Student: The target is a BFN domain-containing protein, with this sequence: MSTAKLRITGPESSPYVLGAPMYLFDGSTHIGILDPVPVNREGTEVHIEHFTPSILVSQQKLEISKLALVEMVMFVAENFTSVQAISLSLSRQVEGYGDGMRLAGARSAFLQSIGAGHIMITPKPDAEHMGHFVVAGLWEYNPTNLAALAAVLEAERQAYYRGREAAAAQAKLSRSDSWVRRLFSRPPPPADANE

The starting minibinder is: MSRAEELLEIMRDPEKRRRKGKIILKALRELAEEKGYDLRLYSKDALMFLAYRLYLEVGKGAGFPPEIAKEIGNKLAEEVEKE

Tutor: All the structures and binding effects here, however plausible, are predictions rather than measurements.

Student: What should the binder swaps Phe49Ala/Gly59Ala do to target engagement?

Tutor: Probably weaken it greatly. In helix 3, Phe49 lies against the target's Ser87, Met120, Ala136, Gly137 and Leu138, whereas alanine only grazes Met120 and Ala136. Binder position 59 has no steady contact either way. The missing ring is the likelier cause, though this trial cannot separate the swaps.

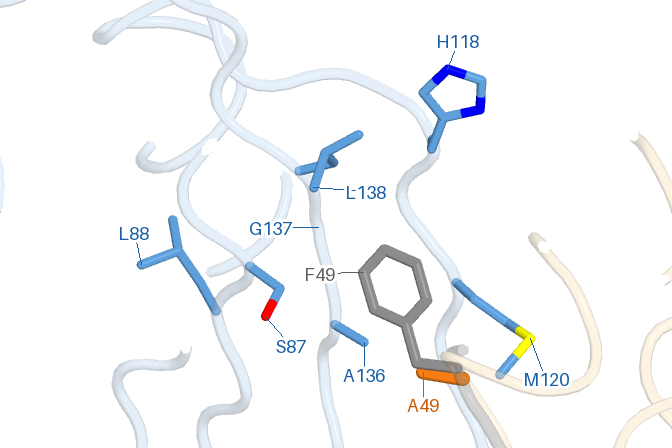
Phe49Ala, with the old side chain gray, the new one orange, and target residues including Met120, Ala136 and Leu138 blue. The close-ups each come from a single predicted structure, whose polar contacts are dashed; the text goes by what most predictions agree on, which may be fewer bonds.

Student: Would Arg53Ala outcompete the reference, our best design so far?

Tutor: No, it is predicted to lose badly. Arg53, in helix 3, forms a salt bridge with target Glu45 and rests against Leu138. Alanine has neither the charge nor the reach, and the variant cannot be placed reliably on the target.

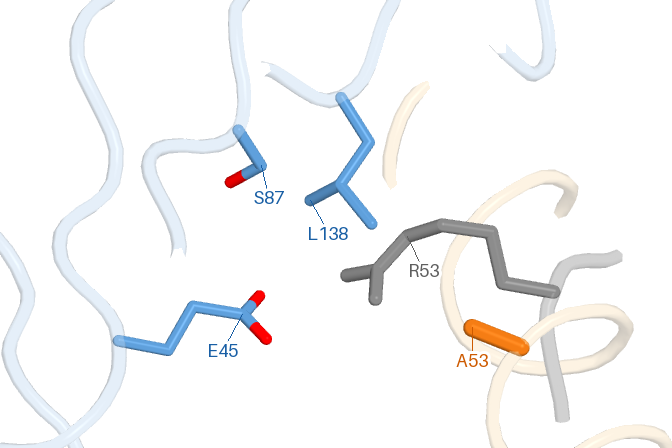
Arg53Ala laid onto the reference's pose, with target Glu45, Ser87 and Leu138.

Student: Tyr37Arg and the reference bind about equally: true or false?

Tutor: False; modelled binding is far worse. This loop tyrosine touches target Asn40 and Glu45 and hydrogen-bonds to the latter. Arginine makes a salt bridge with Glu45 instead, and binder Glu34 loses its backbone hydrogen bond to target Arg41. Charge pairing apparently cannot replace the ring's fit.

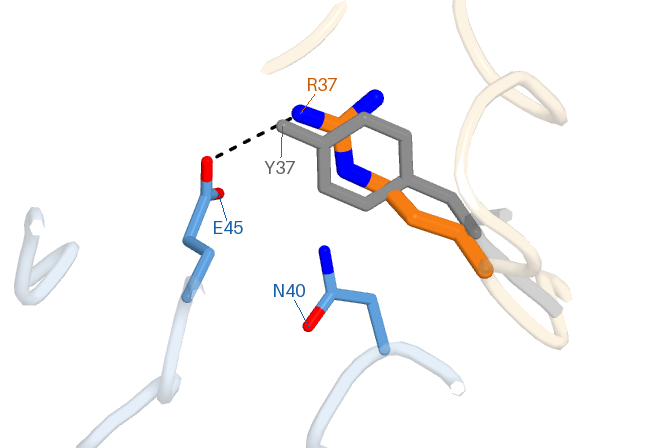
Tyr37Arg beside target Asn40 and Glu45.

Student: True or false: Ser43Lys would cost some binding.

Tutor: True, with a large predicted loss. The loop's Ser43 hydrogen-bonds to target Glu49. Lysine, despite its complementary charge, lies against target His50 instead, suggesting that a short polar group suits this spot better.

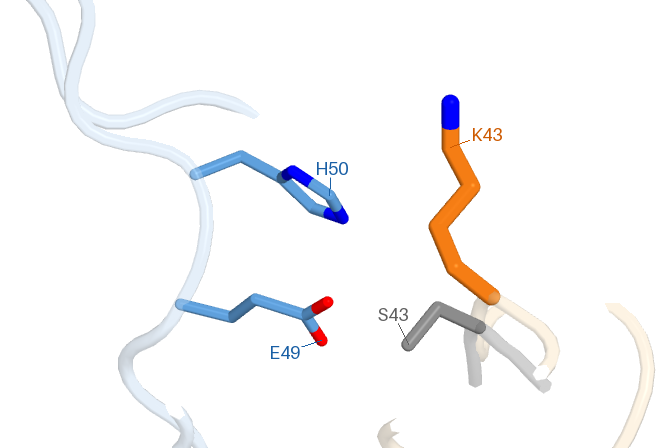
Ser43Lys with target Glu49 and His50.

Student: With Leu47Gln/Lys75Met, would the binder hold on more firmly?

Tutor: Yes, it is expected to, and this becomes the reference. Neither position, in helices 3 and 4 respectively, steadily touches the target before or after. Elsewhere, binder Glu81 gains packing against target Lys124 and Pro125, plus a salt bridge with that lysine. Binder Phe49 loses target Leu138, and binder Lys70 loses target Met120. The benefit seems indirect, and neither swap can be credited alone.

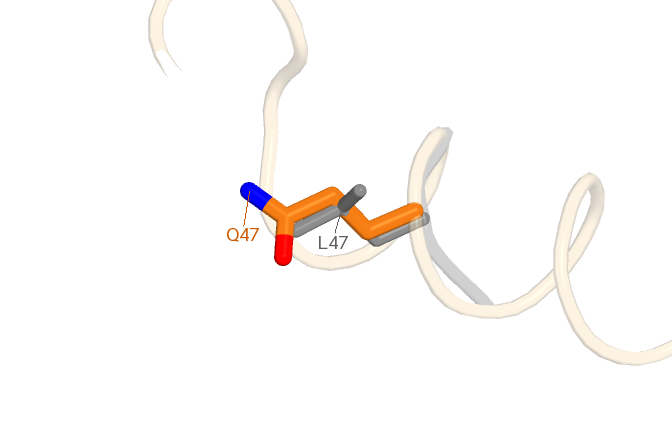
Leu47Gln, with no target residue near enough to draw.

Student: What consequence would Lys22Arg/Pro65Arg have for engagement?

Tutor: Probably next to none, so the reference stays. Binder positions 22, in helix 2, and 65, in a loop, make no lasting target contact in either design. Binder Glu81 stops packing against target Lys124, at no evident cost.

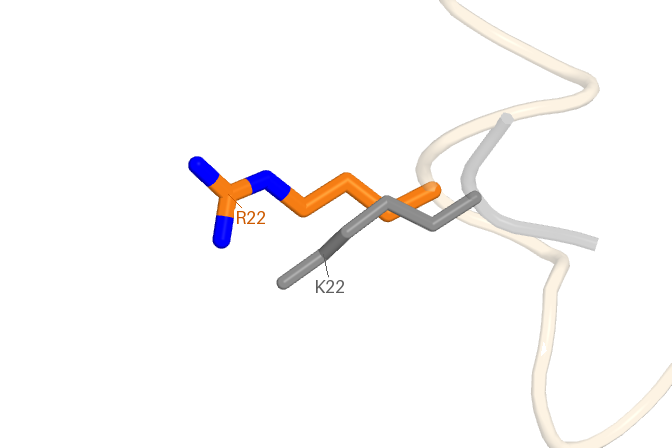
Lys22Arg, with no target residue within drawing distance.

Student: Would Met48Thr beat the reference for the target?

Tutor: Yes, the prediction favors it, and it is carried forward. Methionine here in helix 3 touches target Met120 and Thr122; threonine keeps only Met120. Meanwhile binder Phe49 regains target Leu138, and binder Ala77 meets target Thr122. In this design, the shorter side chain may let its neighbors settle closer.

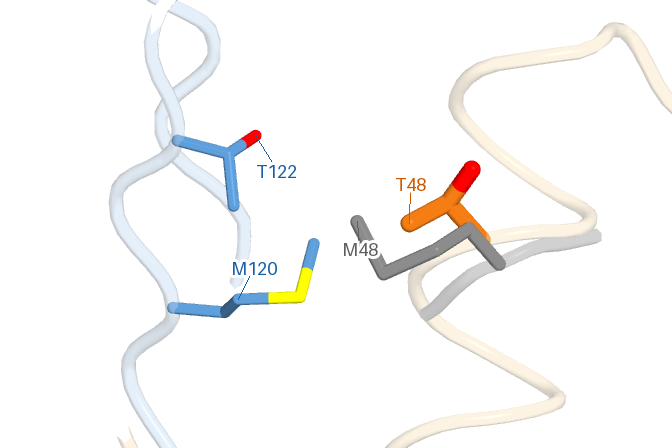
Met48Thr with target Met120 and Thr122.

Student: Suppose I claim that Lys22Arg alone binds about as well as the reference.

Tutor: True, as computed. The swap preserves a positive charge at a position with no steady target contact, and it is not kept.

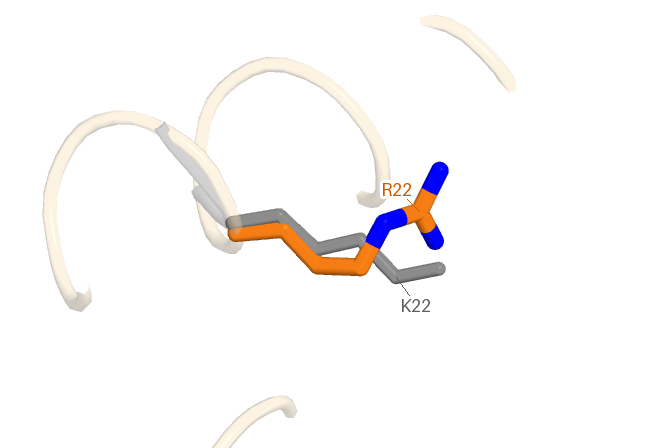
Lys22Arg, without any target residue close enough to show.

Student: Is it true that Glu81Asp would cost binding?

Tutor: No, predicted binding is about the same, and the reference stands. At this helix 4 position, aspartate loses packing against target Lys124 but preserves the salt bridge to it and the contact with Pro125. Either acid seems to serve.

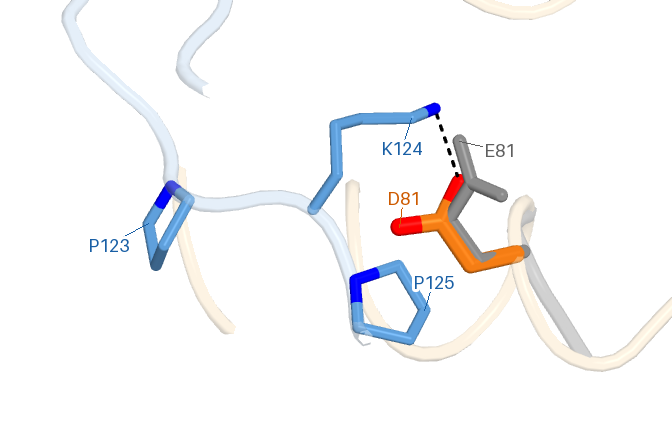
Glu81Asp with target Pro123, Lys124 and Pro125.

Student: Would Leu31Glu give a firmer hold?

Tutor: Yes, the modelled hold is firmer, making this the new reference. Neither residue at this helix 2 position steadily contacts the target. Binder Glu78 picks up target Pro123 while binder Glu81 lets go of Pro125, but these shifts do not clearly explain the gain.

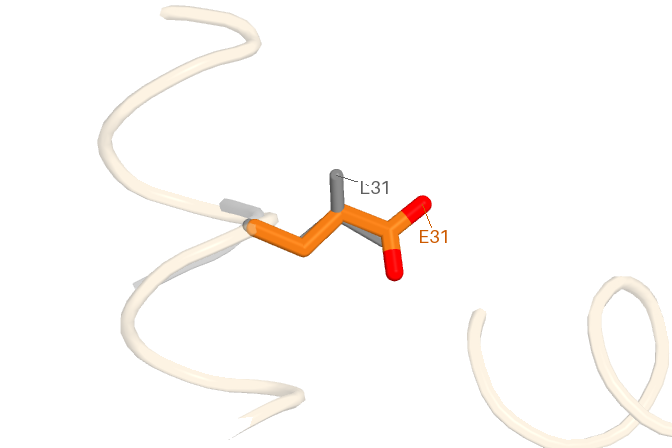
Leu31Glu, with the target too distant to draw.

Student: Predict how Ala77Tyr affects engagement.

Tutor: It probably becomes much weaker. Both side chains reach target Thr122 from helix 4. With tyrosine, binder Glu81 recovers target Pro125, but binder Thr48 and Glu78 lose target Met120 and Pro123, respectively. The bulky ring may prop the surfaces apart.

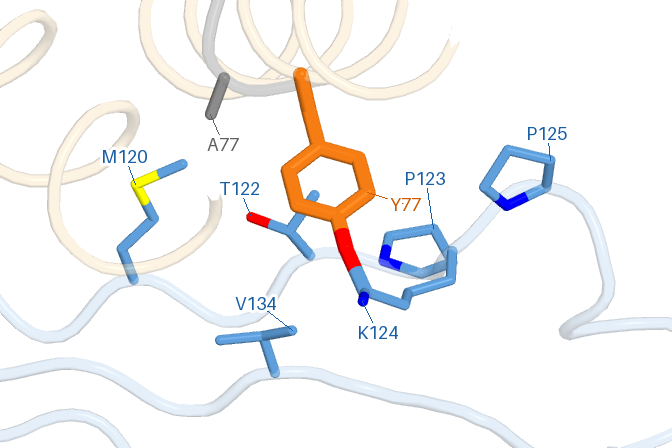
Ala77Tyr with target residues including Met120, Thr122 and Pro123.

Student: Would Tyr37Val outcompete the reference?

Tutor: No, it is expected to lose by a wide margin. Valine just brushes target Asn40 and gives up tyrosine's packing and hydrogen bond with Glu45. Binder Thr48 and Ala77 also lose their target contacts. A short hydrophobic group seems a poor substitute for the ring and its hydroxyl.

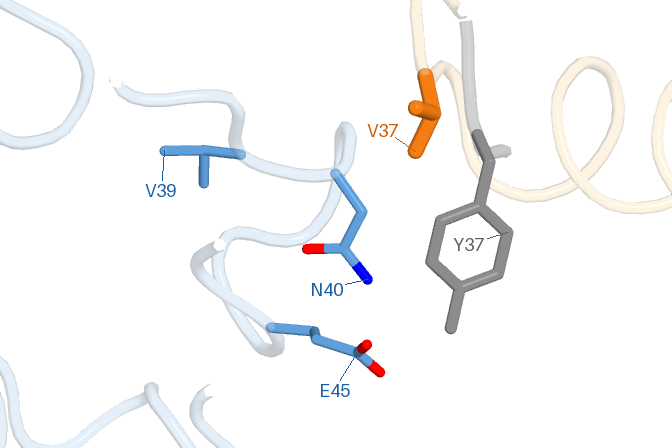
Tyr37Val with target Val39, Asn40 and Glu45.

Student: True or false: Tyr37Ser/Tyr42Ser and the reference bind about equally.

Tutor: False; computed binding is far worse, and no dependable bound arrangement emerges. Tyr37 normally covers target Asn40 and Glu45, and its loop neighbor Tyr42 covers target Pro38 and His47. Serines retain hydroxyls but presumably lack the reach and surface. Each swap's share is unresolved.

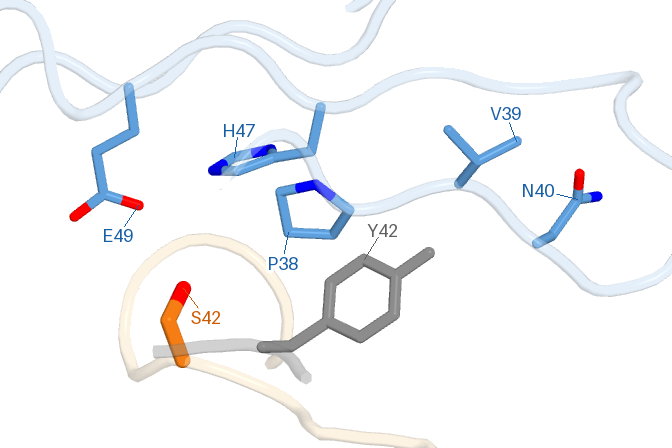
Tyr42Ser laid onto the reference's pose, with target residues including Pro38 and His47.

Student: Phe49Ala by itself would cost binding: true or false?

Tutor: True, and the predicted loss is large even without Gly59Ala. The ring's packing across target Met120, Ala136, Gly137 and Leu138 shrinks to glancing contact with the first two. Binder Thr48 and Glu78 lose their contacts too, though binder Asp45 gains packing against target Lys124. This nonpolar patch of strands appears to need covering.

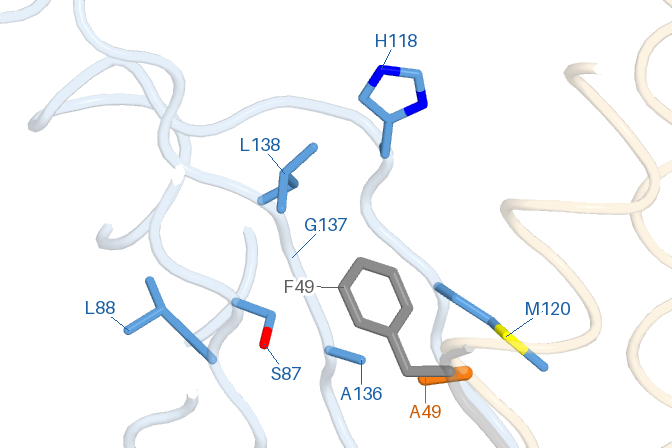
Phe49Ala with target residues including Met120, Ala136, Gly137 and Leu138.

Student: Would the binder grip more firmly with Phe49Leu?

Tutor: No, far less firmly in the prediction. Leucine reaches only target Ala136, and binder Thr48, Ala77 and Glu78 all lose their packing. Being hydrophobic seems insufficient; the ring's broad, flat shape probably matters.

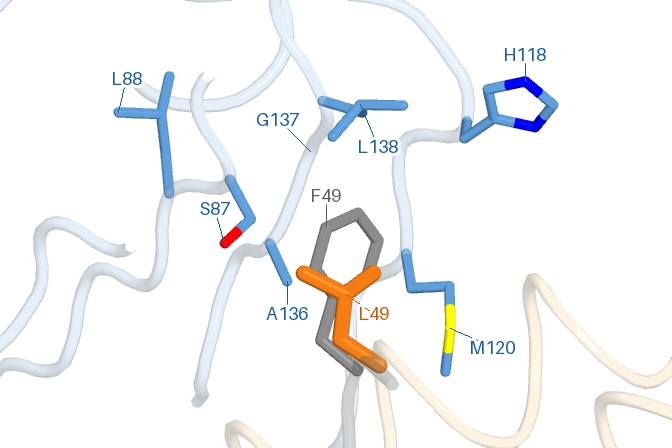
Phe49Leu with target residues including Met120, Ala136 and Leu138.

Student: What do you expect Tyr42Phe to do to engagement?

Tutor: Probably weaken it sharply. Phenylalanine still lies against target Pro38 and His47, and the only contact lost is between binder Glu78 and target Pro123. The hydroxyl seems to matter, but the contacts do not show why.

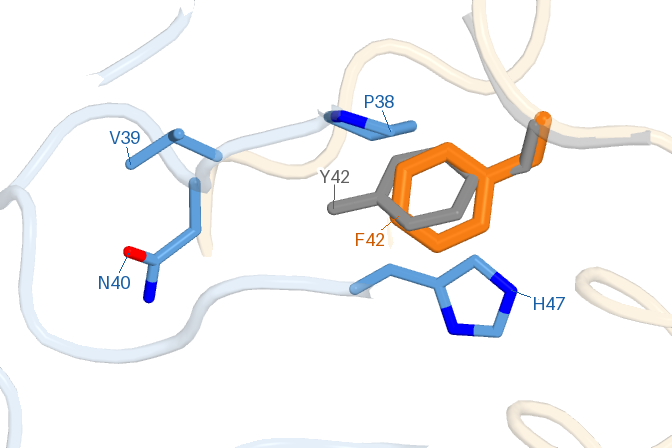
Tyr42Phe with target Pro38, Val39, Asn40 and His47.

Student: Would Glu81Lys win against the reference?

Tutor: No, it is predicted to fall far behind. The salt bridge with target Lys124 disappears, and the new lysine rests on target Thr122, while binder Ala77 and Glu78 lose their contacts. Since aspartate was tolerated, reversing the charge near a target lysine is the likely problem.

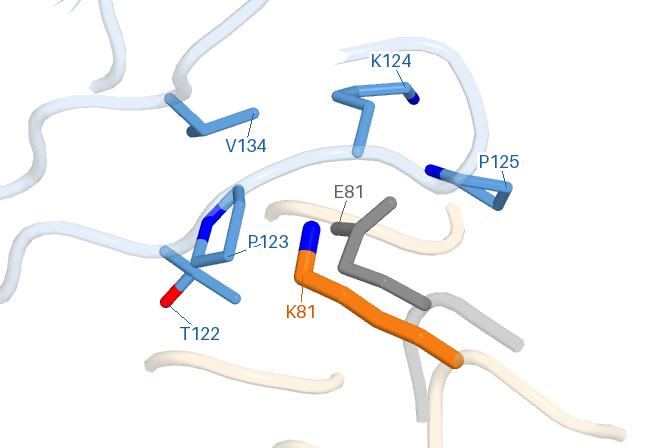
Glu81Lys with target residues including Thr122 and Lys124.

Student: Thr48Met binds about as well as the reference: true or false?

Tutor: True, as modelled, so threonine stays. Methionine trades target Met120 for Thr122 and Val134. Binder Ala77 and Glu78 lose their contacts, but binder Tyr52 meets target Ile119, binder Asn74 hydrogen-bonds to target Thr122, and binder Glu81 regains target Pro125. These changes may cancel, so threonine's earlier advantage seems to depend on the surrounding sequence.

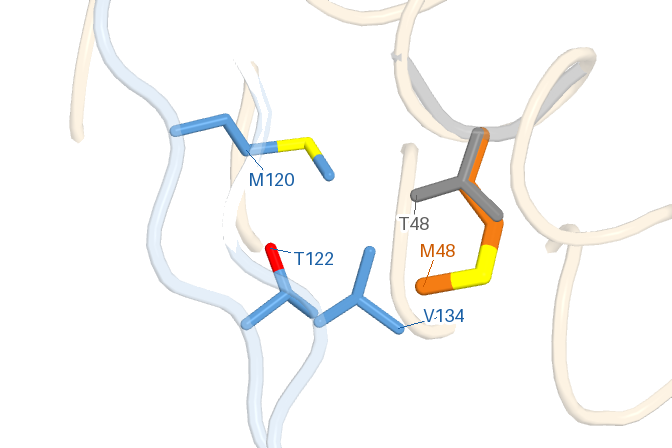
Thr48Met with target Met120, Thr122 and Val134.

Student: Which design is best overall?

Tutor: The one carrying Leu31Glu/Leu47Gln/Met48Thr/Lys75Met, which is predicted to bind far better than the start, through a confidently modelled interface: MSRAEELLEIMRDPEKRRRKGKIILKALREEAEEKGYDLRLYSKDAQTFLAYRLYLEVGKGAGFPPEIAKEIGNMLAEEVEKE

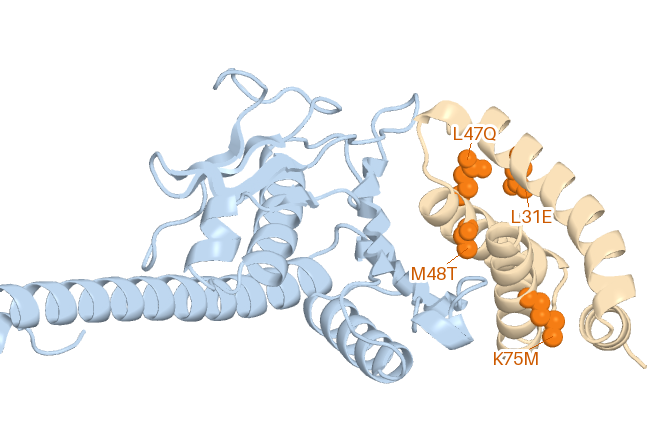
The final complex, with the target pale blue, the binder pale orange, and side chains that differ from the start as orange spheres.

Student: What does this target want from a binder?

Tutor: The predictions favor tyrosines at binder loop positions 37 and 42, the first against target Asn40 and Glu45, the second against Pro38 and His47. Nearby, small, polar Ser43 suits target Glu49. In helix 3, they favor Phe49's ring over the patch around target Ala136, and Arg53 paired with target Glu45. In helix 4, they favor a small residue at 77 and an acid at 81 facing target Lys124.

Threonine at binder position 48 matches or beats methionine, and swaps outside the contact surface can help. The changes predicted to hurt, and so to avoid, are replacing those three aromatic residues, even just removing Tyr42's hydroxyl, trimming Arg53, adding a bulky ring at 77, and putting lysine at 43 or 81.